Reading the edits to a minibinder for a YhcH/YjgK/YiaL protein

The target is a YhcH/YjgK/YiaL family protein from the FCB group of bacteria, possibly a single domain of it. Its binding site combines a loop, a strand and a nearby helix.

Target sequence: MENPVAKTIGTCERKRVVMIKDSVANVDLYSSVSRRLSGALSYLKTVSADMFEEETVEIEGQDVYAMHQLYETKSEEGRLYESHVTYIDVQYVLRGSEVIRVRDAGDLDVTTAYNAENDVTLYQLDDGTDVQLVSGDFVVLFPHDAHVPQLQTDRPSQVKKIVIKVRV

Starting binder: SAEEYYKFIMEILEKMEEQEKDEEDKEKVREFKEKVKREFEEHKGSGEPITLTLRLGNREFVIIFRN

Predicted starting complex, target first:
Amino acid sequence: MENPVAKTIGTCERKRVVMIKDSVANVDLYSSVSRRLSGALSYLKTVSADMFEEETVEIEGQDVYAMHQLYETKSEEGRLYESHVTYIDVQYVLRGSEVIRVRDAGDLDVTTAYNAENDVTLYQLDDGTDVQLVSGDFVVLFPHDAHVPQLQTDRPSQVKKIVIKVRV
Amino acid sequence: SAEEYYKFIMEILEKMEEQEKDEEDKEKVREFKEKVKREFEEHKGSGEPITLTLRLGNREFVIIFRN
Repeated sequence: MENPVAKTIGTCERKRVVMIKDSVANVDLYSSVSRRLSGALSYLKTVSADMFEEETVEIEGQDVYAMHQLYETKSEEGRLYESHVTYIDVQYVLRGSEVIRVRDAGDLDVTTAYNAENDVTLYQLDDGTDVQLVSGDFVVLFPHDAHVPQLQTDRPSQVKKIVIKVRV
Repeated sequence: SAEEYYKFIMEILEKMEEQEKDEEDKEKVREFKEKVKREFEEHKGSGEPITLTLRLGNREFVIIFRN
């Protein structure tokens, strides 16, 4: 690389990684990549579907915390995309299945400007990539990964979900 | 940056290949690594998202990126 200054003409820096989906069986692969992310993923191995109830658990204070959620999946009607600035989402299905639709936030129309109190921007529903999650699957959603979670596959169903917020 | 993320993904895939005991599954990981490399090096003007999926038994590793 003898000339490190790249030509700007004809060069595109639009490449952007959107999300990762993986299995909880593989969380140990992440142990050396990011301390906070590794801690979040290791937490998933400690949670049982038995006696599962909604709660919030601090893993590393407010830098890494988990929300245990219980809900029924629904259709996309009335839904909006959301994205976050301060936190990365790790969304893990402990029991059940759902679809999460994902799209680059830069391609969406904002309907509600960023609210720092809840770390959320909302966007008009639109097309996207539908990613199915079943028991044992997690996704990592970065700040540019706008998403519509809790979508049904073919019919409403119950989900036990863990959402871990990992501070950037 | 996209380059840092690419290195992150390749490190995960390298470890995945090393841990797989089944030779057929190891080859699937090798082929997927090459596919990811090609897609990240390919220059496109469209900006459409690209979904790449690796299936090992009943497990899936999926990445989505904008090329």

The 67-residue binder starts with its first helix against target I20 and L29 to V33, and its second strand paired with the target strand around M19 and K21. All structures and binding effects here come from computation, not experiment. Each step edits the best design so far, called the parent.

Step 1. What does R59K, in the binder's second strand, do?

Result: Predicted binding is reduced. Arginine rests against target S23 and hydrogen-bonds to N26, while lysine keeps only the S23 contact. Positive charge alone apparently cannot replace arginine's broad guanidinium group.

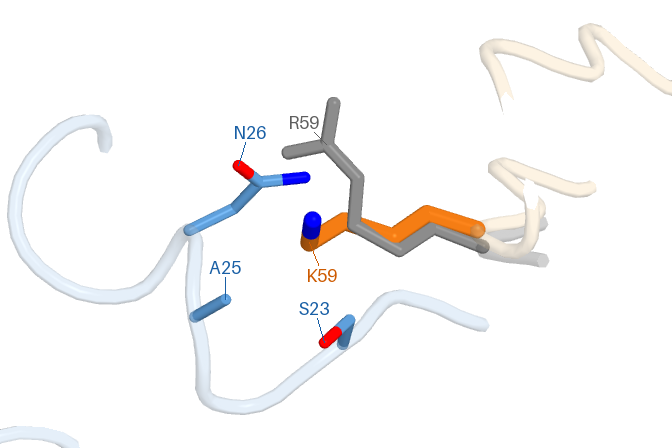
R59K beside target S23, A25 and N26, with the old side chain gray, the new one orange and target residues blue. In every panel, a dashed line is a polar contact in that particular model; a bond that most other predictions lack is treated as absent in the text.

Step 2. How do F8M in the first helix and V62Q in the second strand fare?

Result: The variant is predicted to bind better and becomes the parent. Methionine keeps phenylalanine's contacts with target I20 and V33 but trades Y30 for F142, perhaps helped by its flexibility. Glutamine preserves valine's packing and backbone hydrogen bond with target K21. Neither edit can be credited alone.

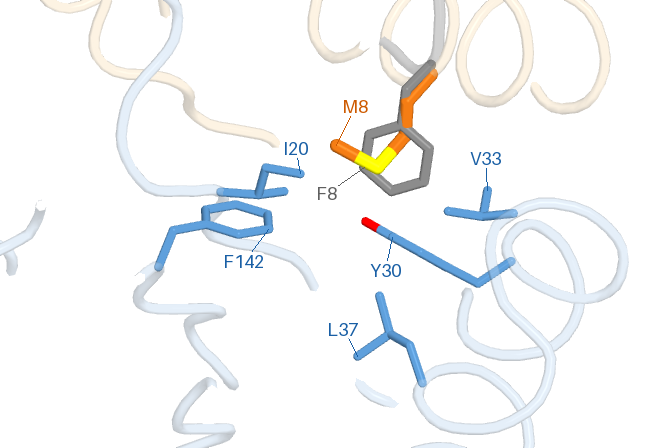
F8M with target I20, Y30, V33 and F142.

Step 3. What follows from E4A in the first helix and F61K in the second strand?

Result: This is a far poorer predicted binder, with no reliable placement on the target. E4A removes a negative charge near target E2, which seems harmless. The likelier culprit is F61K, which puts a charge where a ring lay against target I20 and D22.

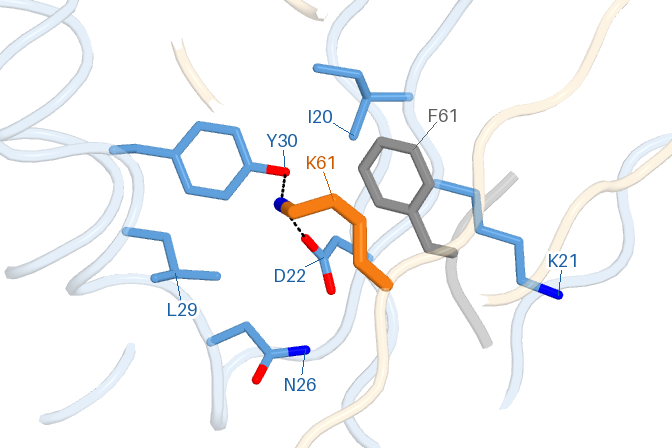
F61K near target I20, D22 and Y30.

Step 4. What about E39A and E41L, both in the second helix?

Result: The pair is inferior by the score. Neither glutamate touches the target consistently. Alanine now grazes target K15 and leucine meets V5, but binder I9 loses target I20. The new peripheral contacts may not repay that loss.

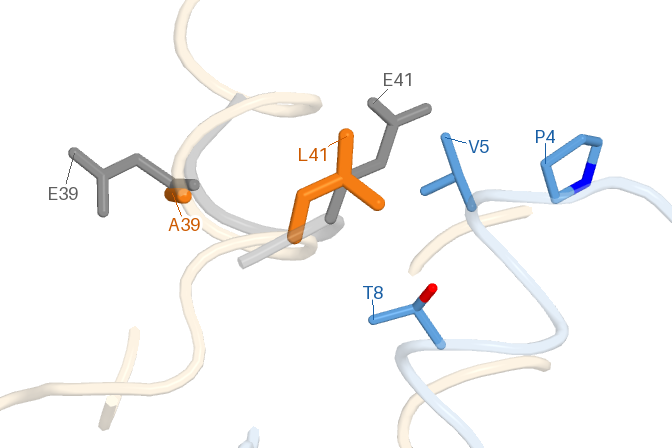
E41L and E39A with target P4, V5 and T8.

Step 5. How does the design respond to K44Q in a loop and F65E in the second strand?

Result: Predicted binding is greatly reduced. Position 44 has no lasting target contact either way, and position 65 merely brushes target V17 before and K15 after. These contacts do not explain the drop; possibly the phenylalanine supports the binder's own fold.

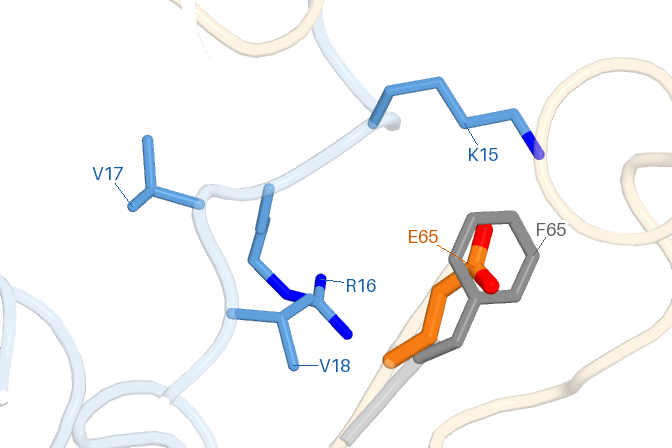
F65E beside target K15 to V18.

Step 6. What happens with I63D, in the second strand?

Result: The design is predicted to bind far worse, and its position becomes uncertain. Isoleucine only skims target M19 and I20. Still, aspartate is charged and suits strands poorly, so it may disturb both this nonpolar spot and the strand pairing.

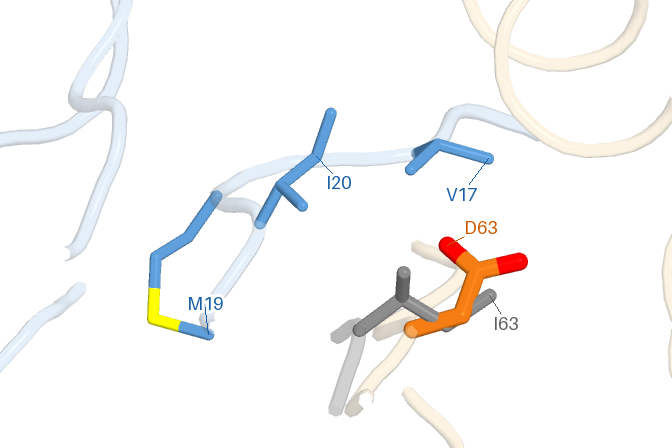
I63D, laid onto the parent's pose, near target V17, M19 and I20.

Step 7. Where do I12M in the first helix and E60Y in the second strand lead?

Result: The variant is far inferior by the score and has no dependable binding pose. In the parent, I12 sits against target L29, Y30 and V33, and E60 forms a salt bridge with target K21. Reshaping the first or neutralizing the second could be responsible.

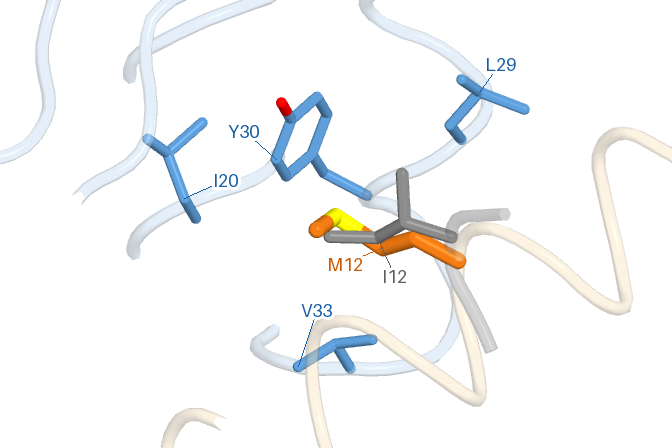
I12M with target I20, L29, Y30 and V33.

Step 8. What comes of Y5D in the first helix and N67A at the binder's end?

Result: Predicted binding is improved, and both edits carry forward. Tyrosine lay against target P4 and F142, whereas aspartate meets R16 and V18, and binder I9 also gains V18. Position 67 stays clear of the target. An acid beside an arginine makes Y5D the plausible contributor, though it is not tested alone.

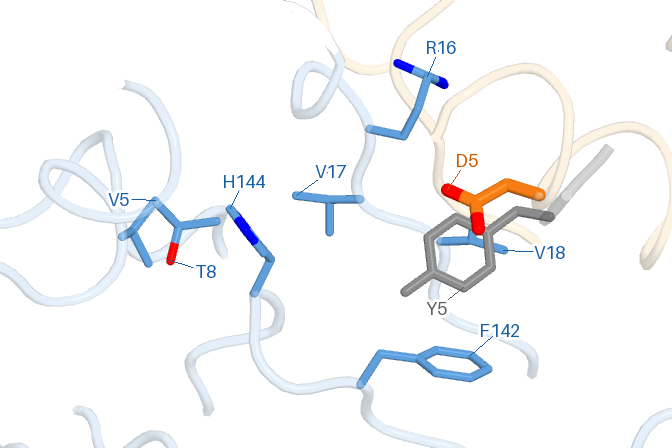
Y5D with target R16, V17, V18 and F142.

Step 9. What is the effect of F61L, in the second strand?

Result: This is a better predicted binder and the new parent. Leucine keeps the contact with target D22 but gives up I20. Elsewhere, binder S1, E4 and D5 gain hydrogen bonds involving the backbone at target K15, R16 and V17, respectively. A smaller, still nonpolar side chain may let the binder settle closer to that loop.

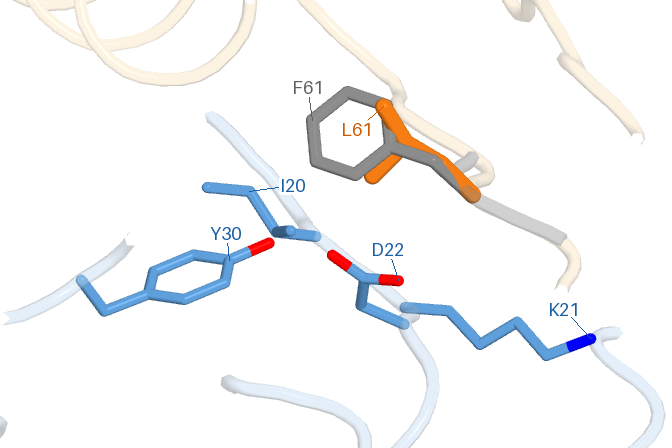
F61L among target I20, K21, D22 and Y30.

Step 10. How do T51I in the first strand and L61E in the second perform?

Result: The variant is predicted to bind much worse and cannot be placed with confidence. T51 made only a glancing contact with target T129. L61E brings an acid to where leucine met target D22, so repulsion is plausible. As in step 3, charge at 61 is suspect but not isolated.

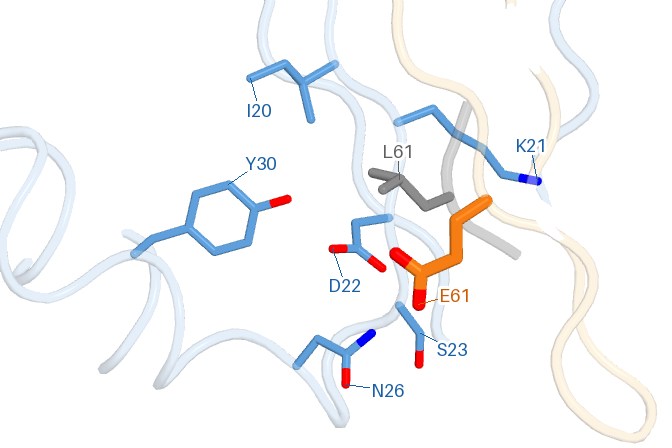
L61E, laid onto the parent's pose, near target I20, D22 and Y30.

Step 11. What do I12L and E60L do together?

Result: Predicted binding is sharply reduced. L12 keeps target L29 and Y30 but loses V33. L60 exchanges the salt bridge to target K21 for packing on M19 and K21 and a backbone hydrogen bond. The binder shifts, and S1, E4 and D5 lose the hydrogen bonds gained in step 9. The strand pairing may have slipped, though either edit could be the cause.

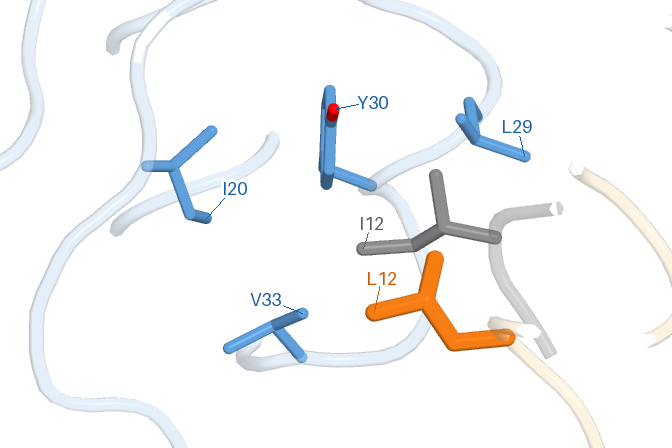
I12L with target I20, L29, Y30 and V33.

Step 12. What about E4Q and M16W, both in the first helix?

Result: The design is a poorer predicted binder. Glutamine hardly reaches target R16, losing the hydrogen bond made by E4. Tryptophan keeps methionine's contact with target L29 and adds N26, but binder S1, M8 and R59 each lose a contact. The added bulk may nudge the binder off the loop.

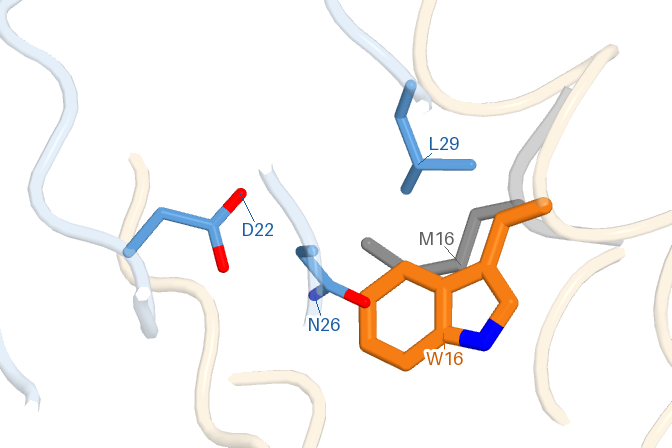
M16W near target D22, N26 and L29.

Step 13. How does R59E fare?

Result: It is far inferior by the score. Glutamate keeps arginine's contact with target S23 and a hydrogen bond to N26, but loses A25, while binder M8 loses target R16. These changes seem small for such a drop. Reversing the charge near acidic target D22 may matter, and with step 1 this suggests a preference for arginine itself.

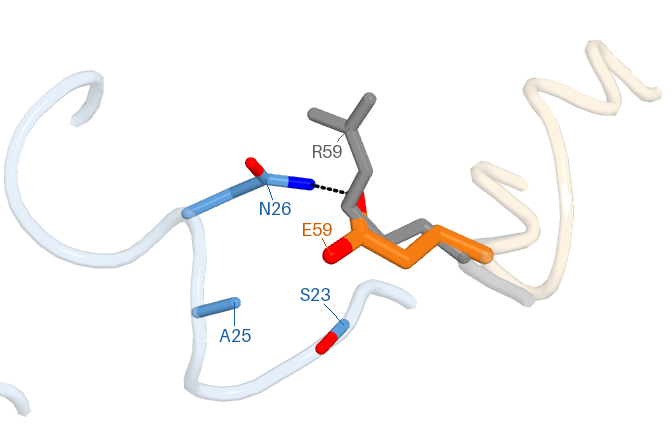
R59E beside target S23, A25 and N26.

Step 14. What follows from M8Y and M16I, both in the first helix?

Result: The pair is predicted to bind far worse, leaving no trustworthy pose. In the parent, M8 touches target R16 and V33, and M16 touches L29. A rigid ring or a branched side chain may fit less readily than flexible methionine.

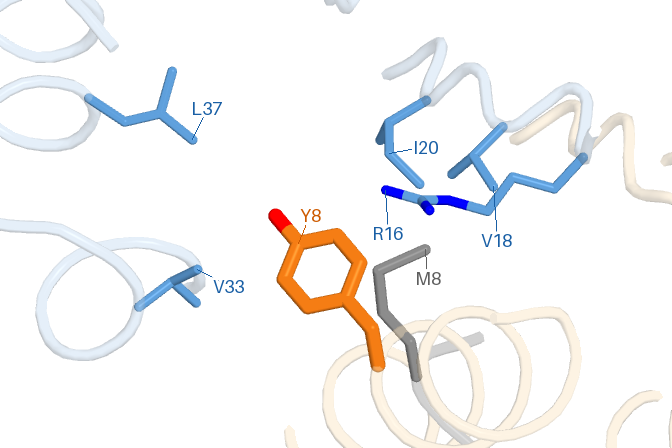
M8Y with target R16, I20 and V33.

Step 15. What comes of D5N in the first helix and E23P in the second?

Result: This is a much poorer predicted binder, and it shifts on the target. Aspartate formed a salt bridge with target R16 and hydrogen bonds to the backbone of V17 and V18; asparagine retains only packing on V18. Position 23 makes no regular target contact. Losing the charge is a likely cause, although proline could also alter its helix.

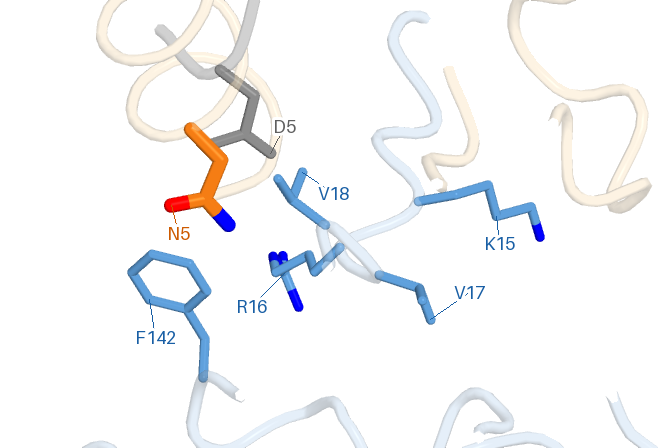
D5N beside target R16, V17 and V18.

Step 16. What happens with S1Q at the binder's tip and E60D in the second strand?

Result: Predicted binding is reduced. Glutamine leans on target K15 and R16 but lacks serine's backbone hydrogen bond to K15. Aspartate keeps the salt bridge to target K21 yet lies near D137, another acid. Either change could account for the decline.

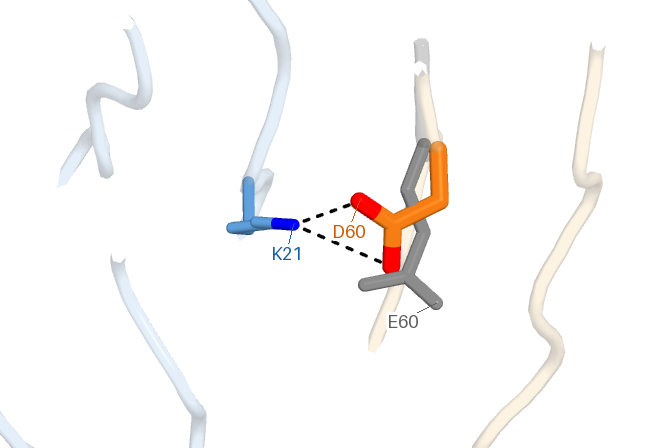
E60D with target K21.

The best design overall comes from step 9. It carries Y5D, F8M, F61L, V62Q and N67A, has a confidently modelled interface, and is predicted to bind far better than the start.

Final binder: SAEEDYKMIMEILEKMEEQEKDEEDKEKVREFKEKVKREFEEHKGSGEPITLTLRLGNRELQIIFRA

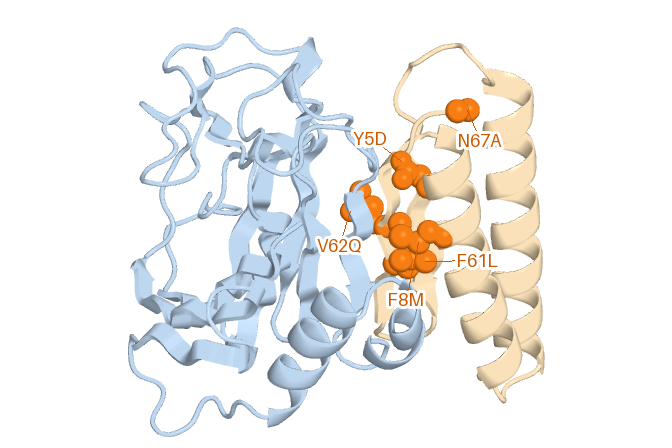
The final complex, with the target pale blue, the binder pale orange and side chains that differ from the start as orange spheres.

The predictions favor a binder that holds the target's loop, helix and strand together. At the loop, they favor aspartate at binder position 5 facing target R16, supported by hydrogen bonds from S1 and E4. Against the target's L29 to V33 stretch, they favor nonpolar side chains of moderate size: binder M8, I12 and M16.

Along the strand, they favor arginine at 59 near target N26, glutamate at 60 for target K21, leucine at 61 and isoleucine at 63. Binder Q62 and I64 supply the backbone pairing, and R66 forms salt bridges with target D104 and D107, although 64 and 66 are never varied.

The clearest edits to avoid are lysine or glutamate at 59 and aspartate at 63. Paired edits also caution against charge at 61 or 65, losing the acid at 5 or 60, reshaping I12, and tyrosine at 8 or tryptophan at 16.